Biochemist: The target is the phage gp6-like head-tail connector protein from Rhodovulum.

Target sequence: MRAIPVLVTPPAVPVVSLEEAKAHLRIDHADQDAMIEGLVLAATAHLDGWRGVLGRAIMPQIWQETHVGPGPYLLAMPDVSEITASAGGAVRVETTALGPLVTLAEPVEAVTLRYTCGLPAAQLRAAEVAVKLYIAHLYDGSDLSPAFGAMMEALRWRAV

Starting minibinder: HHFKLGFVFRMKGFSDEEKKKVINFILKELEENGWPLNYFAYLFKGKSPEQIFIALYLLAQSNPDIELDEEEIERVASEEANYEFRF

In silico complex, binder last:
């Protein structure tokens, strides 16, 4: 039983900065900065978060979701830490094949669960590369390679 | 190979008011296709209308379930409207 989560706190640091995007595109002037920032935002939103292609938060960010009824609750997003609940006392989390499963010490009729999400360090560089490749794709219309597709499948999370 | 950016360049000639109308139009399309609008409110906080409309247009173009009609975008930009800007 998965709820629809919402973003509460955006990442403090973007996965690809404007300057990193410009370096990747080999642009050394400021004339197109607004456009390039738009490309960065589009590429990031395409991959990042609950609705993005990966279904995962890339850089650390805080999401929340509201559930009706008693637990346990299956979270909508993976890679979670620092889970807090609006009610129900102590929070326990268990990693399952279906995603993070939250149990509260006391049953409640409704609860808001808030949590930090972000990719494990081992996958973060691959996601950074993927965002850069997508920025370049948006910038010059270059085709995305089969290797890009394989990278997306390797990083992608699917809730069943 | 800037054909998708060709329309973006033409849209850069829109006034800020015209850009805001297009932003609201594209946000409605994205919401109808499952994007929660508060994601964009946080993601685009502090960004200019130019940055936001470029990002939203390209994001929507990246989604095969969304069809953006350039003629409709130009019509929306030219209409008199009192949309409130969310960013």
């Amino acid at each position: 039983m998965r709820a629809i989560p919402v973003l509460v706190t955006p990442p403090a640091v973007p996965v690809v900065s404007l300057e990193e995007a410009k370096a990747h595109l080999r642009i050394d002037h400021a004339d197109q900065d607004a456009m390039i920032e738009g490309l960065v935002l589009a590429a990031t939103a395409h991959l990042d978060g609950w609705r993005g292609v990966l279904g995962r938060a890339i850089m650390p960010q805080i999401w929340q979701e509201t559930h009706v009824g008693p637990g346990p609750y299956l979270l909508a997003m993976p890679d979670v830490s620092e889970i807090t609940a609006s009610a129900g006392g102590a929070v326990r989390v268990e990693t399952t094949a279906l995603g993070p499963l939250v149990t509260l010490a006391e049953p409640v009729e409704a609860v808001t669960l808030r949590y930090t999400c972000g990719l494990p360090a081992a996958q973060l560089r691959a996601a950074e590369v993927a965002v850069k490749l997508y920025i370049a794709h948006l910038y010059d219309g270059s085709d995305l390679s089969p290797a890009f597709g394989a990278m997306m499948e390797a990083l992608r999370w699917r809730a069943v | 190979h800037h054909f998708k950016l060709g329309f973006v360049f033409r849209m850069k000639g829109f006034s800020d008011e015209e850009k805001k109308k297009v932003i609201n139009f594209i946000l409605k399309e994205l919401e109808e296709n499952g994007w929660p609008l508060n994601y964009f409110a946080y993601l685009f906080k502090g960004k200019s209308p130019e940055q936001i409309f470029i990002a939203l247009y390209l994001l929507a173009q990246s989604n095969p379930d969304i069809e953006l009609d350039e003629e409709e975008i130009e019509r929306v930009a030219s209409e008199e409207a009192n949309y409130e800007f969310r960013f």

Structural biologist: All structures and binding effects here are predicted from modelled interfaces, not measured.

Biochemist: The first candidate is W35Y/I54K. The binder's loop residue W35 rests against target R51, and I54, in helix 4, against target M35 and G38. How does binding compare with the starting design?

Structural biologist: It is predicted to be far worse, with no reliable pose. Lysine may be too long and charged for that spot, though either mutation could be responsible. The start remains the parent sequence.

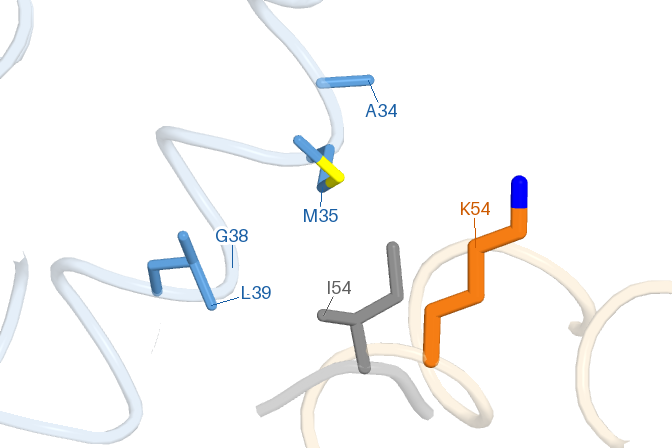
Binder mutation I54K near target M35 and G38, with the old side chain gray, the new one orange and target residues blue. In every panel, a dashed line is a polar contact in that particular model; some don't hold up in repeat predictions, and the text doesn't count them.

Biochemist: In F44M/L59M, helix 3's F44 originally touches target L41, and helix 4's L59 touches target A45 and H46. Does this variant bind more tightly than the parent sequence?

Structural biologist: No, much less tightly in the model. M44 has no stable contact, and M59 keeps only target A45. Binder Y39 also loses target W63, so the flexible methionines may loosen neighboring packing.

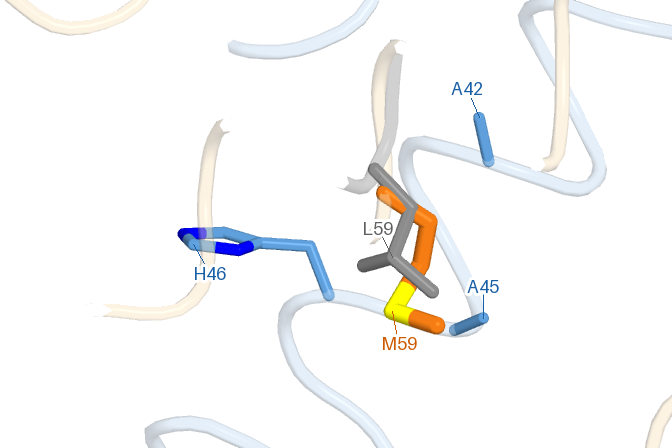
L59M beside target A42, A45 and H46.

Biochemist: Binder L5, in helix 1, meets target M35 and Y139, while W35 meets target R51. Is binding lost with L5F/W35F?

Structural biologist: Yes, predicted binding declines sharply. F5 loses target Y139, F35 only grazes target R51, and binder F9 leaves target M35. A ring at position 5 may displace helix 1.

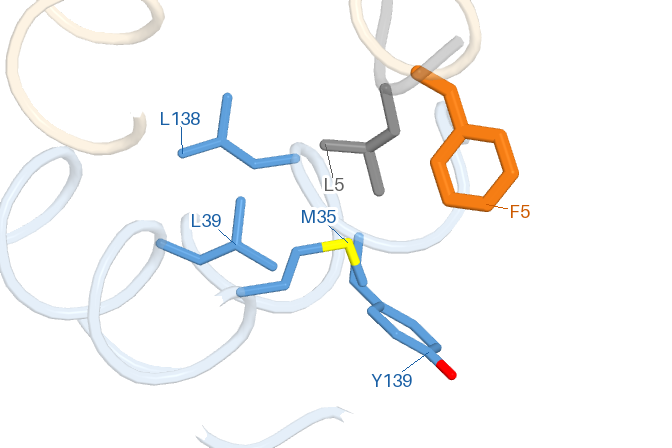
L5F near target M35 and Y139.

Biochemist: W35R/L59Q replaces the tryptophan on target R51 and the leucine on target A45 and H46. What happens to binding?

Structural biologist: It likely drops steeply, and no dependable complex emerges. Arginine could repel target R51, and glutamine brings a polar amide to a site that seems to prefer hydrocarbon.

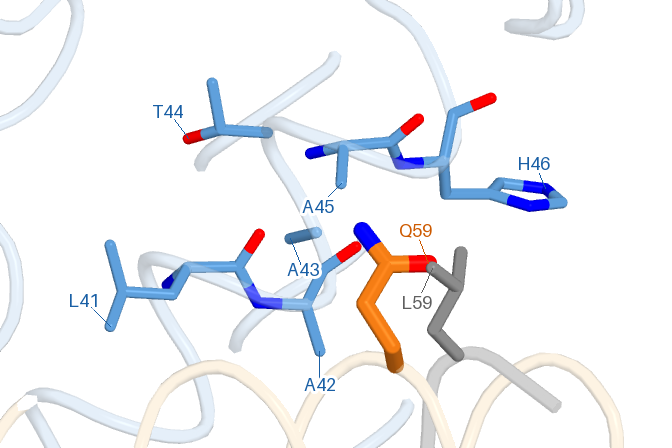
L59Q laid onto the earlier design's pose, near target A45 and H46.

Biochemist: Helix 3's Y39 contacts target L7, A45 and W63 and hydrogen-bonds to D48. Helix 4's S62 touches target H46 and hydrogen-bonds to Y134. Following Y39R/S62T, how does the binder compare?

Structural biologist: It is predicted to bind worse. R39 hydrogen-bonds to the target backbone at A45, D48 and W50 and leans on R51, while T62 simply touches target Y134. Binder N33 and W35 lose target R51, suggesting the new contacts come at the expense of better ones.

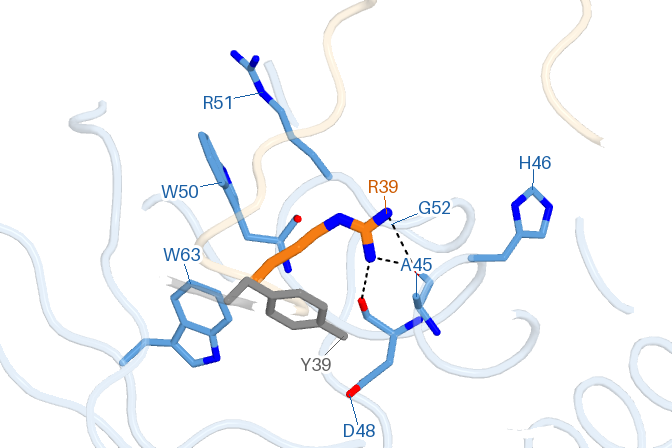
Y39R among target A45, D48, W50 and R51.

Biochemist: L5M/L59M changes the leucine on target M35 and Y139 and the one on target A45 and H46. Does it bind more tightly?

Structural biologist: No, far less tightly by prediction, with no trustworthy pose. Methionine is still hydrophobic, so leucine's branched shape may matter at one or both sites.

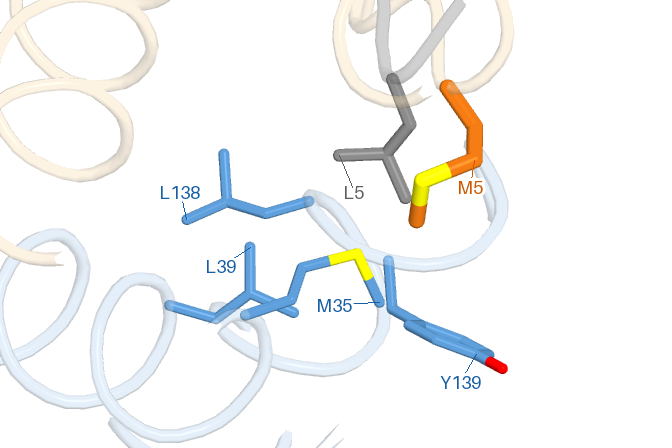
L5M near target M35 and Y139.

Biochemist: Helix 4's Q51 lies against target A34 and E37, and S62 against target H46 and Y134. Is binding lost with Q51L/S62Y?

Structural biologist: Yes, computed binding falls greatly. L51 touches target E37, G38 and L41, and Y62 touches target Y134 and L138 without the old hydrogen bond. Binder E50 and A55 lose target A34 and A42, respectively, so the added bulk may shift helix 4.

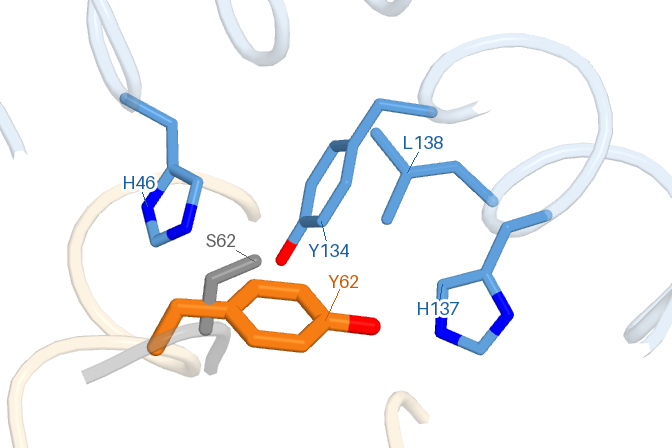
S62Y beside target H46, Y134 and L138.

Biochemist: F9V/Y39F alters helix 1's contact with target M35 and the tyrosine bonded to target D48. What happens to binding?

Structural biologist: It likely goes far down, and the binder's placement is uncertain. Phenylalanine lacks the hydroxyl for that hydrogen bond, a plausible cause, although the smaller valine could contribute.

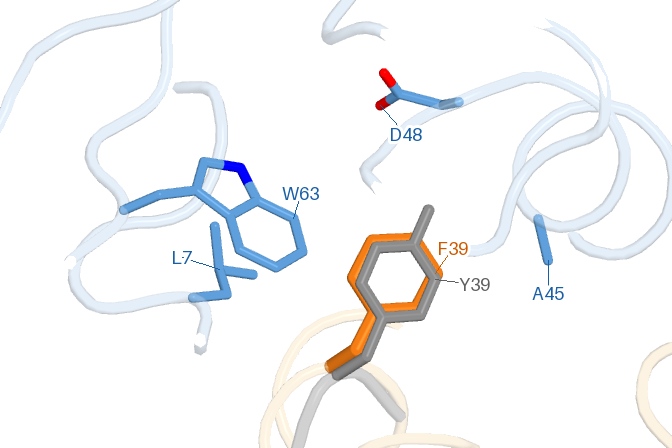
Y39F among target L7, A45, D48 and W63.

Biochemist: Y39L/I54F replaces that same tyrosine and the isoleucine over target M35 and G38. How does it compare with the parent sequence?

Structural biologist: Predicted binding is much worse, without a settled pose. Leucine gives up both ring and hydroxyl, and phenylalanine may be too large where helix 4 approaches target G38.

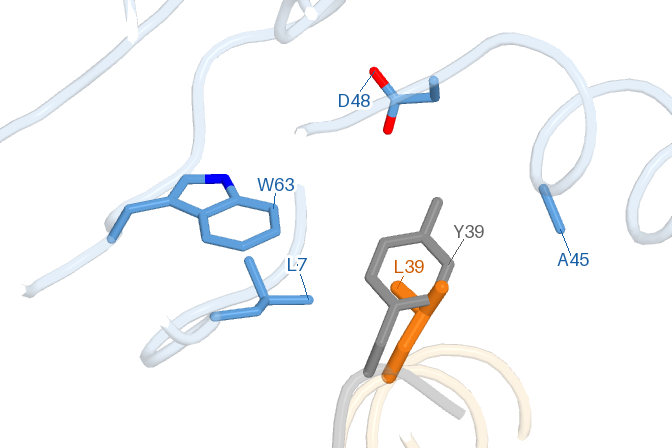
Y39L among target L7, A45, D48 and W63.

Biochemist: Y39F/E50K changes the partner of target D48 and a helix 4 glutamate touching target A34. Is binding tighter?

Structural biologist: No, it is expected to be far weaker, with no convincing complex. Both candidates containing Y39F fare badly, which points to the hydroxyl without isolating it.

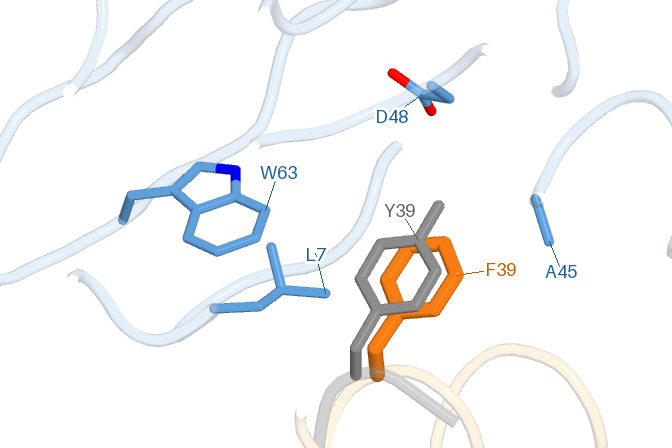
Y39F with target D48 and nearby L7, A45 and W63.

Biochemist: Helix 3's L43 touches target L41, and helix 4's A55 nestles among target G38, L41 and A42. Is binding lost with L43S/A55R?

Structural biologist: Yes, it declines heavily in the prediction, leaving no reliable pose. Arginine probably cannot fit alanine's space, and serine offers less hydrophobic surface than leucine.

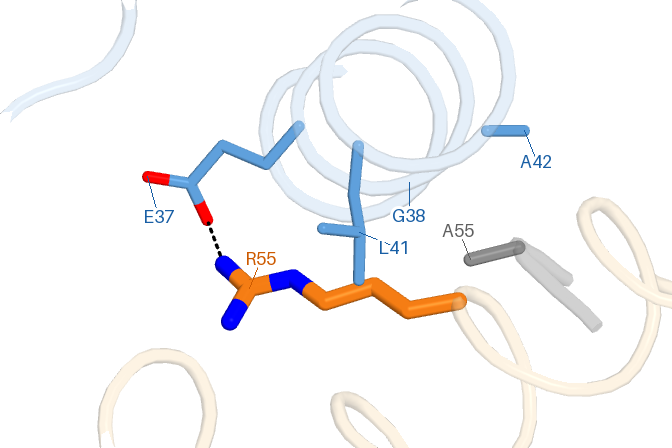
A55R beside target G38, L41 and A42.

Biochemist: W35Y/I54H changes the residues on target R51 and on target M35 and G38. What happens to binding?

Structural biologist: It likely falls a long way, again with uncertain placement. Histidine, like lysine and phenylalanine, may crowd position 54, but W35Y could share the blame.

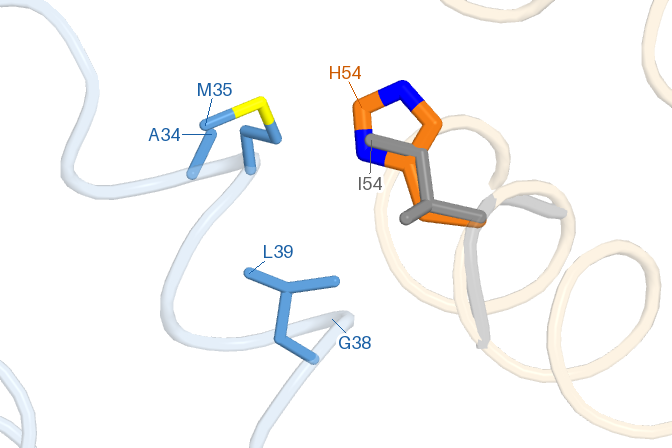
I54H near target M35 and G38.

Biochemist: In H2N/I54T, the binder's loop residue H2 starts without a stable contact, and I54 lies on target M35 and G38. How does this candidate compare?

Structural biologist: It is predicted to bind better and becomes the parent sequence. N2 brushes target Y139, D140 and G141, while T54 keeps only target G38. Compact threonine may suit the close approach to glycine, though neither mutation is tested alone.

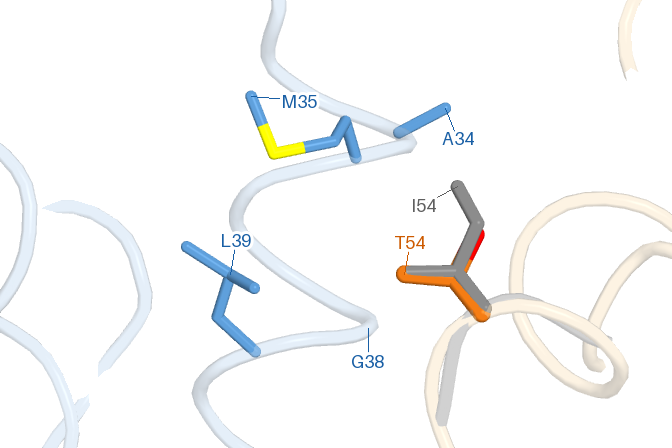
I54T near target M35 and G38.

Biochemist: Helix 3's Y42 covers target L7, V8 and P10, and binder Q51 meets target A34 and E37. Does Y42L/Q51A bind more tightly than the new parent sequence?

Structural biologist: Yes, more tightly in the model, so both mutations carry forward. L42 keeps the same partners, and A51 retains target E37. Binder G34 gains a backbone hydrogen bond to target R51, and binder P36 settles against that arginine, although S62 loses its bond to target Y134. The smaller side chains may let the binder seat differently.

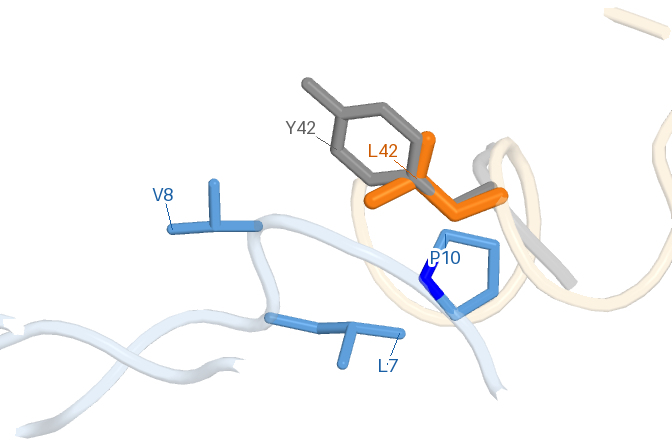
Y42L against target L7, V8 and P10.

Biochemist: Binder W35 rests on target R51, while N63, in a binder loop, has no consistent partner. Is binding lost with W35F/N63Y?

Structural biologist: No, it is predicted to be about the same, and the parent sequence stays. F35 holds target R51, and Y63 only skims target H46. A smaller ring apparently suffices here, hinting that L5F was the larger problem in L5F/W35F, though the background differs.

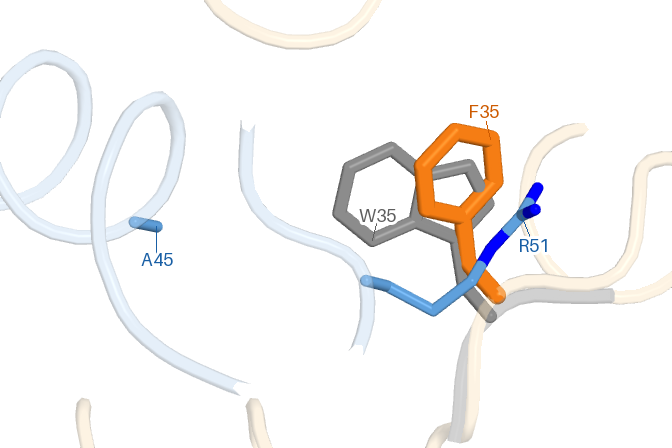
W35F near target A45 and R51.

Biochemist: F9K/A55G changes the ring on target M35 and the alanine among target G38, L41 and A42. What happens to binding?

Structural biologist: It likely stays put, and neither mutation is kept. K9 still touches target M35, presumably through its hydrocarbon stem, while G55 makes only faint contact with target G38 and A42.

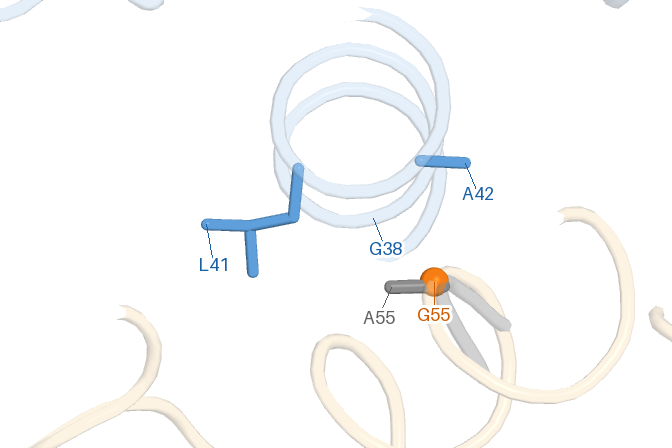
A55G beside target G38, L41 and A42.

Biochemist: L5T/A55Q replaces that alanine and the leucine now touching only target Y139. How does binding compare with the parent sequence?

Structural biologist: It is predicted to be far worse, with no credible pose. Glutamine may overfill position 55, as suspected for arginine, and threonine may fall short of target Y139.

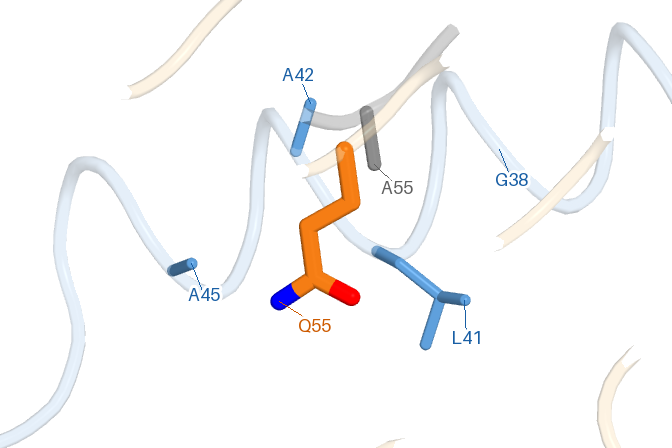
A55Q beside target G38, L41, A42 and A45.

Biochemist: Which design is best overall?

Structural biologist: The one carrying H2N/Y42L/Q51A/I54T, which has a confidently modelled interface and is predicted to bind better than the start.

Final sequence: HNFKLGFVFRMKGFSDEEKKKVINFILKELEENGWPLNYFALLFKGKSPEAIFTALYLLAQSNPDIELDEEEIERVASEEANYEFRF

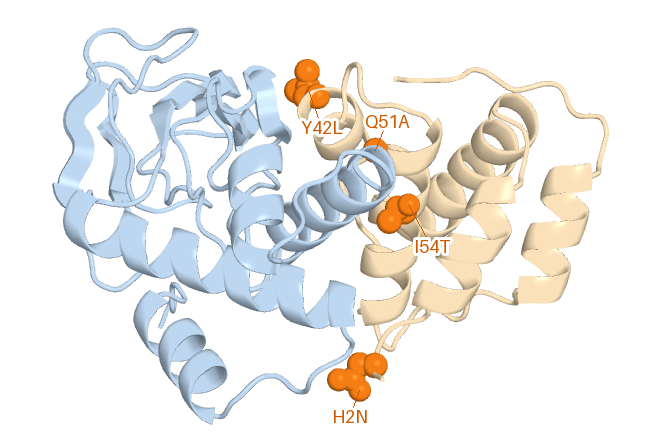
The final complex, with the target pale blue, the binder pale orange and side chains that differ from the start as orange spheres.

Biochemist: What does this target want from a binder?

Structural biologist: Mutations come in pairs throughout, so individual preferences are inferred. The predictions favor small side chains where binder helix 4 meets the target helix around G38: alanine at 51, threonine at 54, and alanine or glycine at 55. They favor tyrosine at 39 to bond with target D48, leucine at 42 over target L7, V8 and P10, and leucines at 5 and 59 against target Y139 and the A45–H46 patch, respectively. Tryptophan at 35, or phenylalanine in the final background, suits target R51.

On the binder, they argue against long or bulky replacements at 54 and 55, a large ring at 62, exchanging L5 or L59, and removing the hydroxyl of Y39.